A tyrosine at the end of a helix stood out in this site, its ring lying near a strip of greasy side chains bordered by lysines. It belonged to the target, an OsmC family peroxiredoxin from Tissierellaceae, and the starting design was a 63-residue helical minibinder. All structures and binding effects described here were computed, not observed.

Target sequence: MLKEVEVVGNLIGNTAYKMNIDGHDIIIDTSVENGGNDLGPRPKALMLASLIGCTGIDVKMILDKMKVKIDDIQIKVRATATEEHPKVYTSFHVIYEFKGTDLDIRKIEKAVKLSQEKYCGVTAMLRMIGPVTHEIVIRNI

Starting binder: GKYEFYAEIVRLVNSEDLSPEEREEEIEMAREIARELNDDGEEEISPEGAVELARYFRNDDAV

That tyrosine, the target's Y119, met M29 and I33 from the binder's second helix and F57 from its third. The binder's L37 lay against the target's I62, M66, K110 and L114, while L53 and Y56 covered the target's M61. In the loop between those helices, the binder's D39 and D40 paired with the target's K110, and E44 with the target's K107. Every mutation below was made in the binder, and each mutant was compared with the parent sequence, meaning the best design up to that point.

The thing to know about E32Y + Y56E, written here as E32→Y + Y56→E, is that it left the predicted interaction with the target about the same. In the second helix, Y32 gave up a salt bridge to the target's K118 but packed against K118 and L114. In the third, E56 still touched the target's M61 and gained a salt bridge to K65. The trades may have cancelled, and the parent sequence stayed.

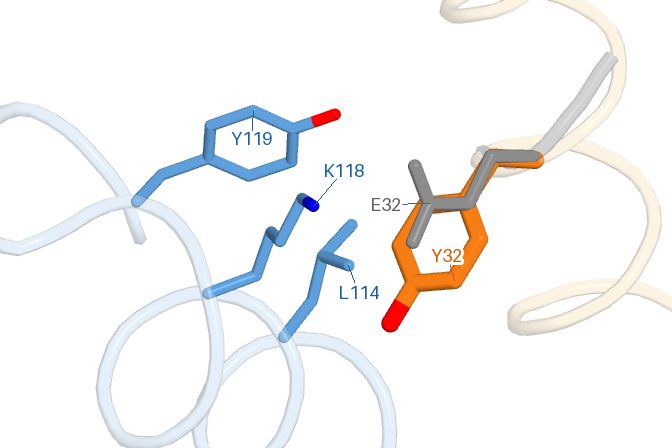
E32→Y near the target's L114, K118 and Y119, with the old side chain gray, the new one orange and target residues blue. In every panel, a dashed line is a polar contact in that particular model; the text counts only contacts that most of the models share.

According to the structural model, M29→F + E52→D decreased binding. F29 still lay on the target's Y119, and D52, in the third helix, kept its salt bridge to the target's K65. The binder's I33 slipped off the target's L114, but other contacts formed, so the cause was unclear. Neither mutation was kept.

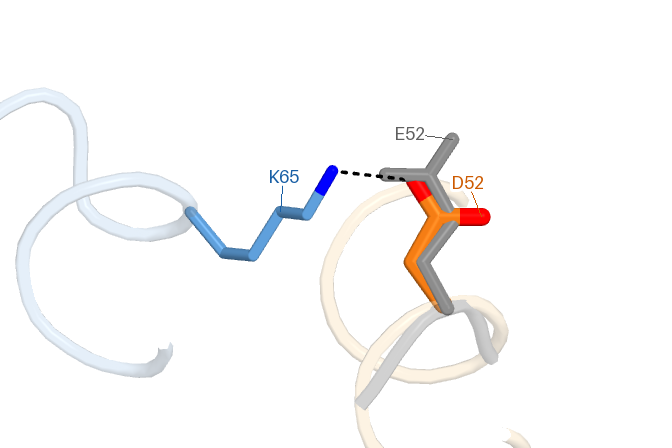
E52→D beside the target's K65.

What D40→A + F57→S + V63→F produced was weaker predicted binding. A40 lost the bridge to the target's K110. Where F57 had spanned the target's D58, I62 and Y119, little S57 reached only Y119. At the binder's tail, F63 met the same target residues as valine, C54 and I57. Either loss could have sunk this mutant, which was dropped.

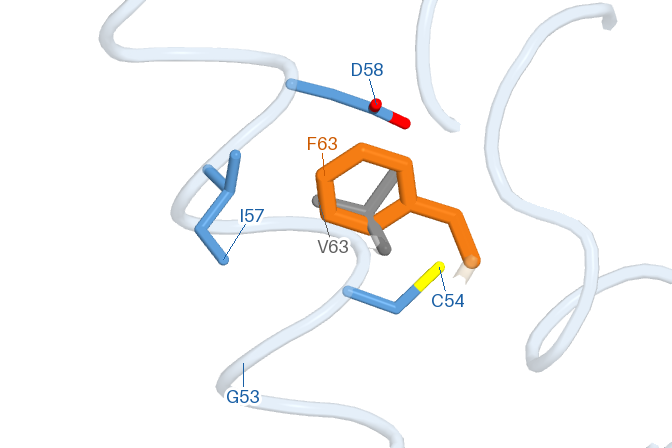
V63→F with the target's C54, I57 and D58.

E36→F + V63→R was predicted to strengthen the interaction. In the second helix, E36 had touched only the target's L114, whereas F36 also lay along K113, whose hydrocarbon stem can support a ring. R63 left the target's C54 and I57 to form a salt bridge with D58, pack on Y119 and hydrogen-bond to that tyrosine's backbone. Either mutation might have supplied the gain, and both entered the parent sequence.

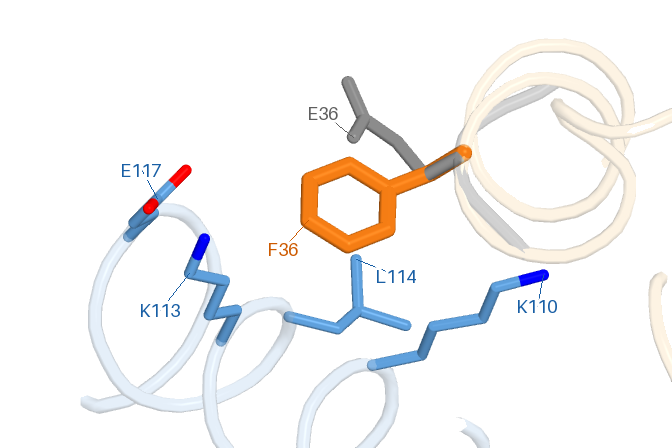
E36→F with the target's K110, K113, L114 and E117.

In the model, E44→R + E52→D decreased binding and was discarded. R44 packed on the target's M66, K107 and K110, but it lost the K107 salt bridge and brought positive charge close to R106 and K110. The binder's D40 and the backbone of L37 both lost their bonds to the target's K110. Since D52 still paired with the target's K65, repulsion was the likelier culprit, though it was not tested alone.

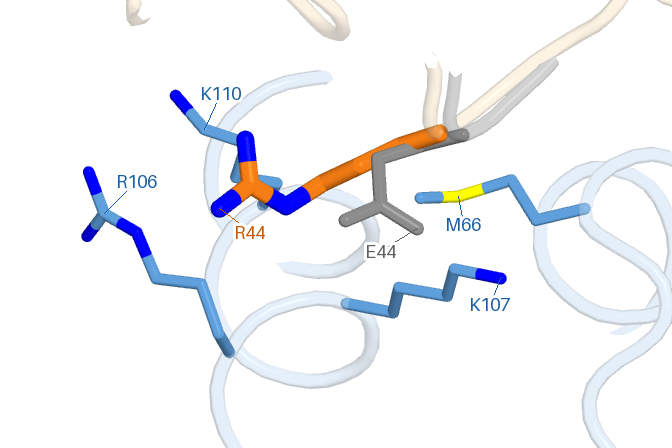
E44→R among the target's M66, R106, K107 and K110.

What E52→Q gave was weaker computed binding. Glutamine is about the size of glutamate but uncharged, so the salt bridge to the target's K65 became an ordinary hydrogen bond. The binder's L37 also lost touch with the target's I62. The charge probably helped in this setting, and E52 stayed.

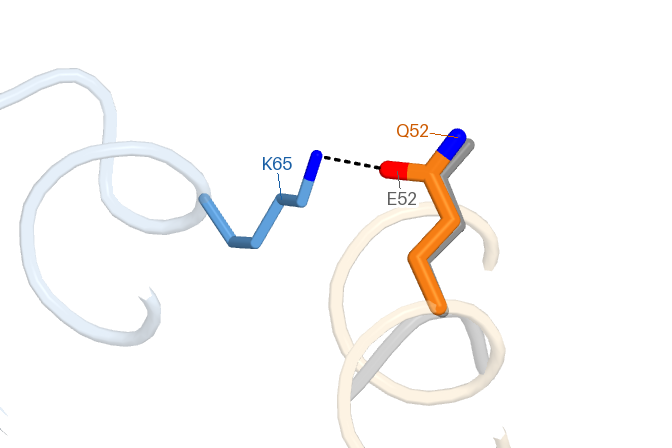
E52→Q beside the target's K65.

The thing to know about F36→A + L53→F is that it greatly weakened the predicted interaction. The complex could not be modelled with confidence, leaving no new contacts to read. Alanine removed the ring from the target's K113 and L114, while phenylalanine may have crowded the space that L53 had filled against the target's M61, I62 and K65. The parent sequence stood.

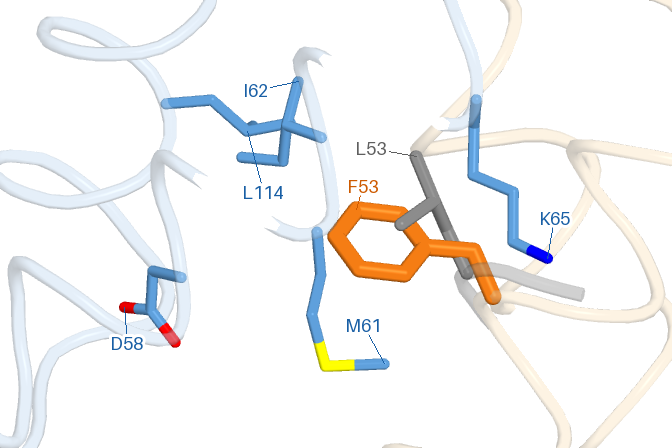
L53→F with the target's D58, M61, I62, K65 and L114.

According to the model, M29→V + I45→E sharply decreased binding, and it too was set aside without a reliable structure. The binder's M29 had reached the target's Y119, and the loop residue I45 had rested on the target's K65. Valine may have been too short, or glutamate a poor replacement for greasy packing, even next to a lysine.

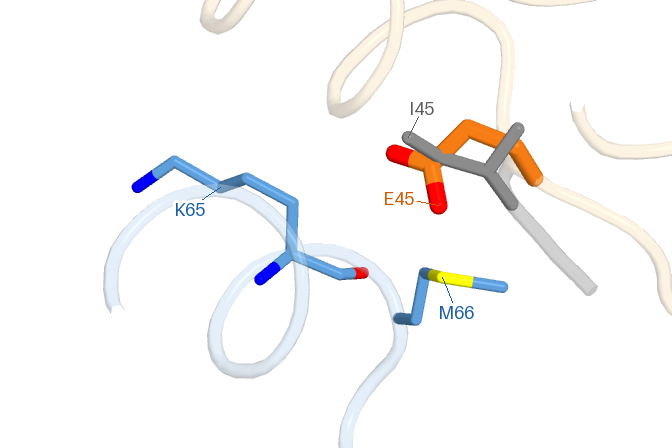
I45→E near the target's K65 and M66.

What F36→L + D40→L + F57→L produced was much weaker predicted binding. L36 touched the target's K118 instead of K113 and L114. L40 only grazed the target's R106, where the parent's D40 had bridged to both R106 and K110. L57 kept the target's Y119 but lost D58 and I62. Leucine seemed to replace neither the rings' breadth nor the acid's charge, and all were rejected together.

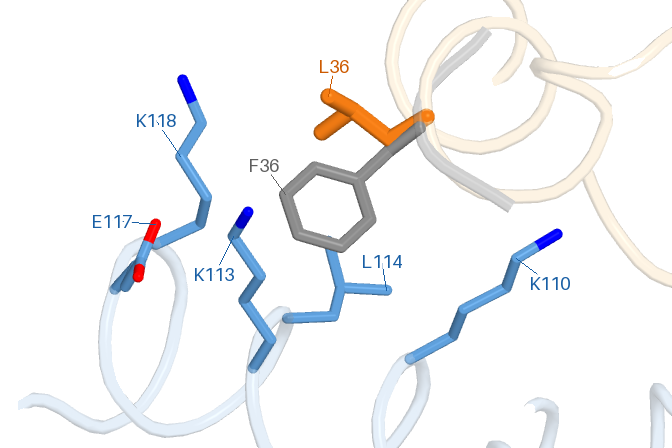
F36→L with the target's K110, K113, L114, E117 and K118.

I33→F + L37→F + D39→N was predicted to weaken the interaction severely, and no trustworthy arrangement of the complex emerged. The new rings may have been too bulky where I33 had met the target's Y119 and L37 had nestled among I62, M66, K110 and L114. Asparagine also removed the charge that paired D39 with the target's K110. None was carried forward.

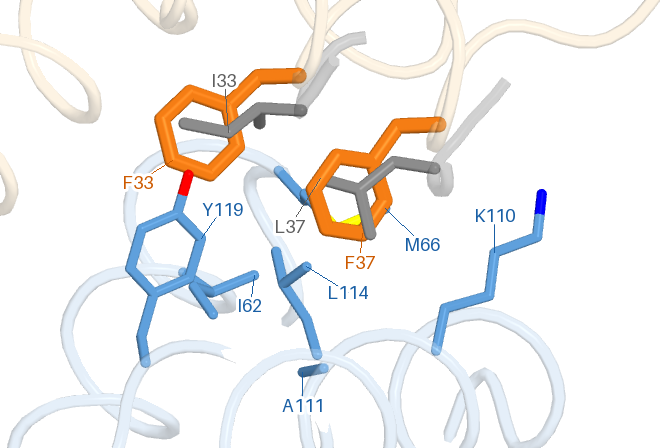
L37→F and I33→F with the target's I62, M66, K110, L114 and Y119.

In the structural model, F36→I + E44→N + E52→V left binding roughly unaffected, so the parent sequence was retained. I36 held the target's L114 but lost K113. N44 gave up the bridge to the target's K107 while still packing there and adding M66, and V52 simply packed on the target's K65. New packing may have offset the losses. Unlike E52→Q, this mutant suggested that the charge at position 52 could be spared in some combinations.

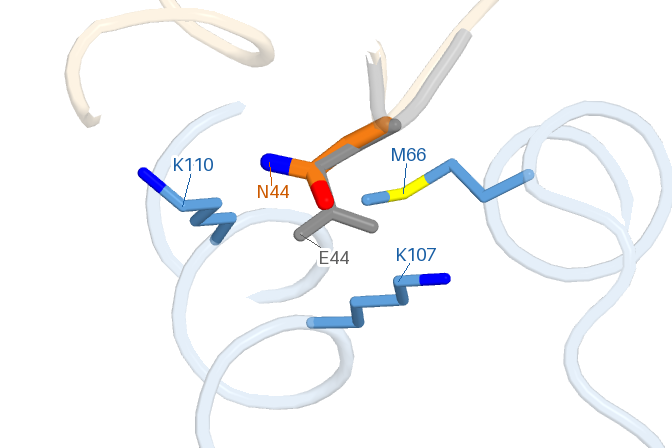
E44→N with the target's M66, K107 and K110.

What E44→D produced was tighter predicted binding. The longer glutamate had formed its salt bridge with the target's K107. Aspartate still packed there, added the target's M66, and bridged to R106 and K110 instead. Being one carbon shorter apparently placed the same charge better within this basic cluster, and D44 joined the parent sequence.

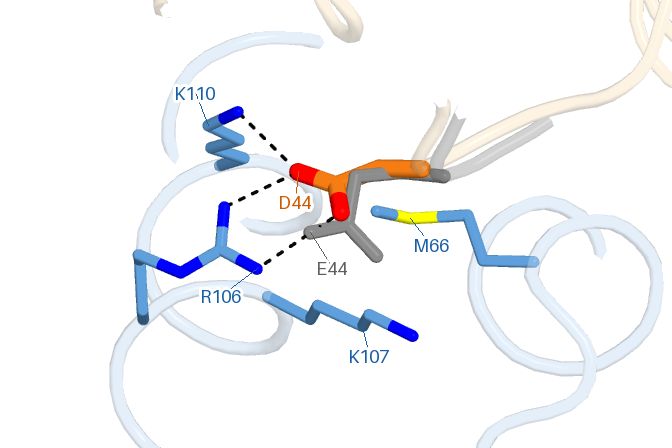
E44→D among the target's M66, R106, K107 and K110.

The thing to know about G49→E is that it weakened the modelled interaction. The glycine, in the third helix, had hardly reached the target's K65, whereas E49 packed on it and formed a salt bridge with K67. These added contacts did not explain the decline, and the glycine was kept.

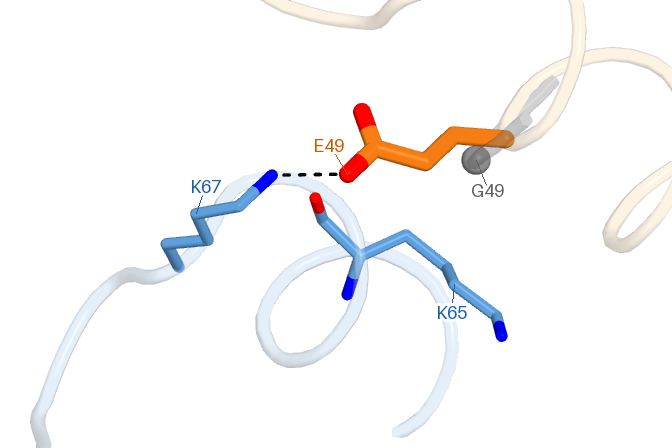
G49→E near the target's K65 and K67.

According to the model, E32→D + Y56→F made little difference to binding. The parent's E32 no longer had a steady partner, and D32 merely brushed the target's K118. F56, lacking tyrosine's hydroxyl, added the target's I57 to its contact with M61, and the binder's R63 gained the target's C54 and I57. The extra packing brought no clear net benefit, so the parent sequence was unchanged.

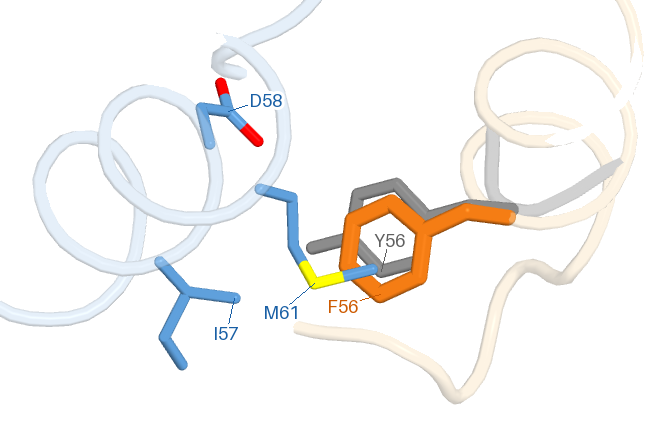
Y56→F with the target's I57, D58 and M61.

What E25→A + Y56→F + D61→R gave was tighter computed binding, and it became the parent sequence. Position 25, in the second helix, made no lasting target contact before or after. F56 again covered the target's I57 and M61, and R63 again picked up C54 and I57. In the binder's tail, D61 had been unpartnered, but R61 formed a salt bridge with the target's D22. That bridge was a plausible source of the gain, although no mutant isolated it.

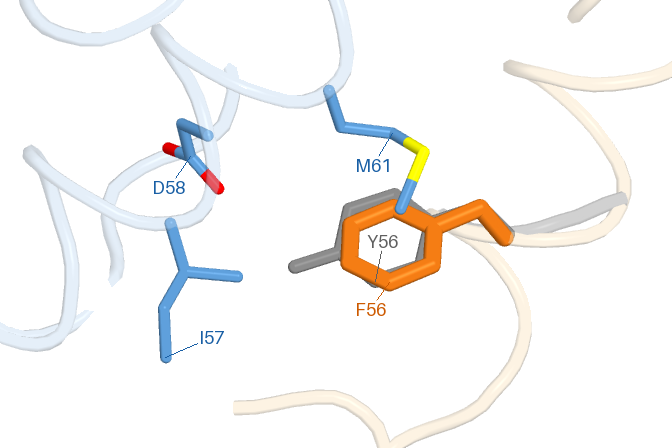
Y56→F against the target's I57, D58 and M61.

F56→H was predicted to weaken the interaction and was not kept. The smaller, more polar ring held the target's M61 but lost I57. The tail loosened too: the binder's R61 lost the target's D22, and R63 lost I57 and the bridge to D58. In this parent, phenylalanine may have helped to position the tail.

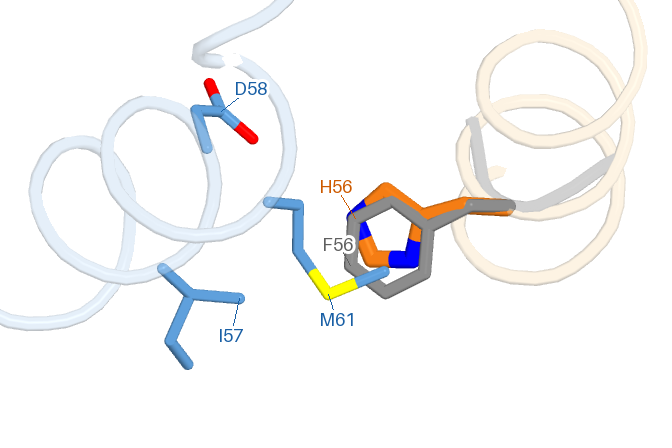
F56→H with the target's I57, D58 and M61.

In the model, L53→A + R61→D decreased binding greatly and was discarded. A53 reached only the target's M61, letting go of I62 and K65, and the return to D61 broke the bridge to the target's D22. Earlier parents had managed with aspartate there, so the gap left by leucine probably contributed to the fall.

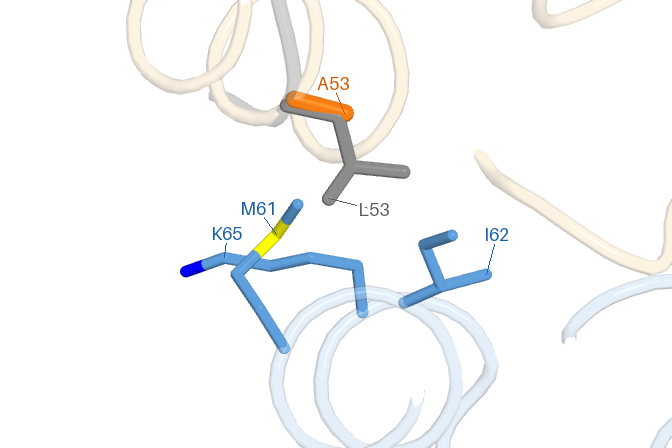
L53→A with the target's M61, I62 and K65.

What F36→N + D44→A + I45→A produced was far weaker predicted binding. The parent's F36 had covered the target's K113, L114 and K118, but N36 kept only L114. A44 lost the target's M66 and the bridges to R106 and K110, and A45 scarcely touched the target's K65. A new bridge from the binder's E42 to the target's K107 apparently could not compensate, and the parent sequence stayed.

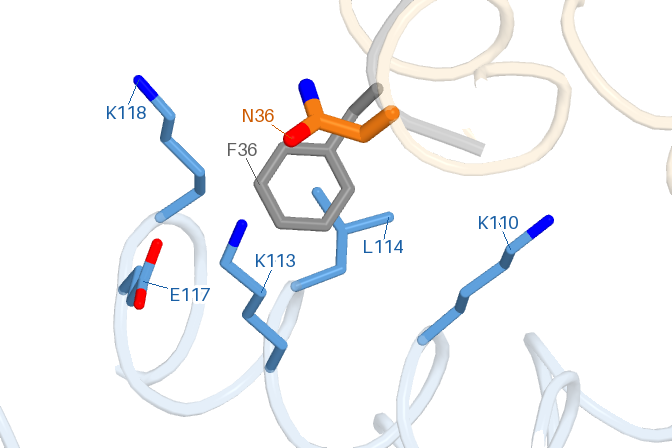
F36→N with the target's K110, K113, L114, E117 and K118.

The thing to know about L37→D is that it drastically weakened the predicted interaction, leaving no dependable model of the complex. Leucine had packed against the target's M66, K110 and L114, with its backbone hydrogen-bonded to K110. Despite that nearby lysine, aspartate probably put a charge where a greasy side chain needed to be buried. It was rejected.

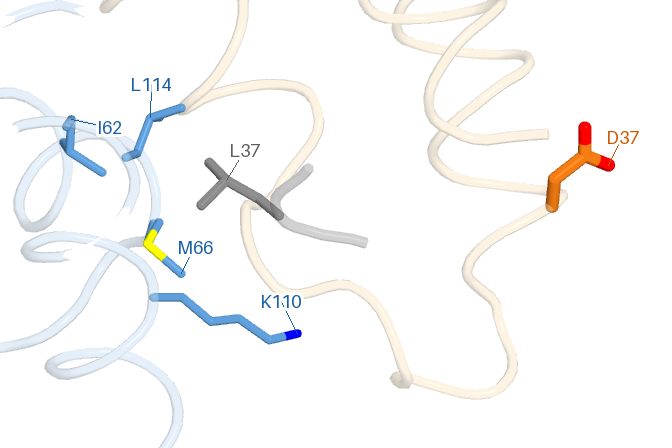
L37→D laid onto the parent's pose, with the target's I62, M66, K110 and L114.

The best design overall therefore carried E25→A + E36→F + E44→D + Y56→F + D61→R + V63→R. Its interface was modelled confidently, and its predicted binding was far better than that of the starting design.

Final binder: GKYEFYAEIVRLVNSEDLSPEEREAEIEMAREIARFLNDDGEEDISPEGAVELARFFRNDRAR

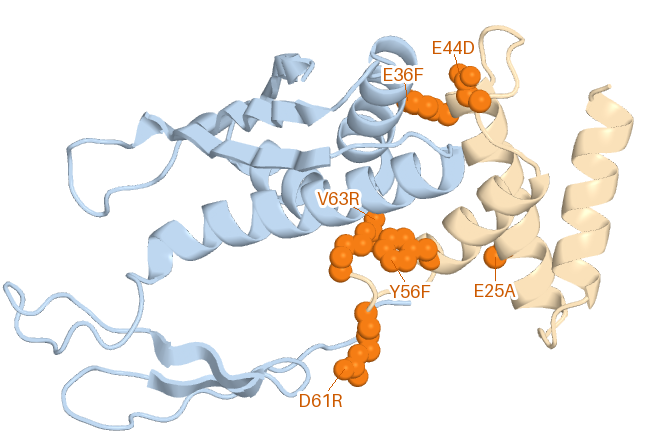
The final complex, with the target pale blue, the binder pale orange and side chains that differ from the start shown as orange spheres.

The predictions favored a greasy core of well-fitted side chains. The binder's L37, against the target's M66, K110 and L114, had the clearest support. Beside it, F36 covered the target's K113, L114 and K118, L53 met M61, I62 and K65, and F56 lay on I57 and M61. The binder's M29, I33 and F57 surrounded the target's Y119, and I45 rested on K65, though these were only changed in combinations.

Around that core, the predictions favored complementary charges: acids at binder positions 39, 40 and 44 for the target's R106 and K110, with aspartate preferred at 44, and glutamate over glutamine at 52 for the target's K65. Arginines at binder positions 61 and 63 suited the target's D22 and D58. They disfavored aspartate at binder position 37, histidine at 56 and glutamate at 49, along with combinations that put arginine at 44, shrank 53 or 57, or placed phenylalanine at 37 or 53.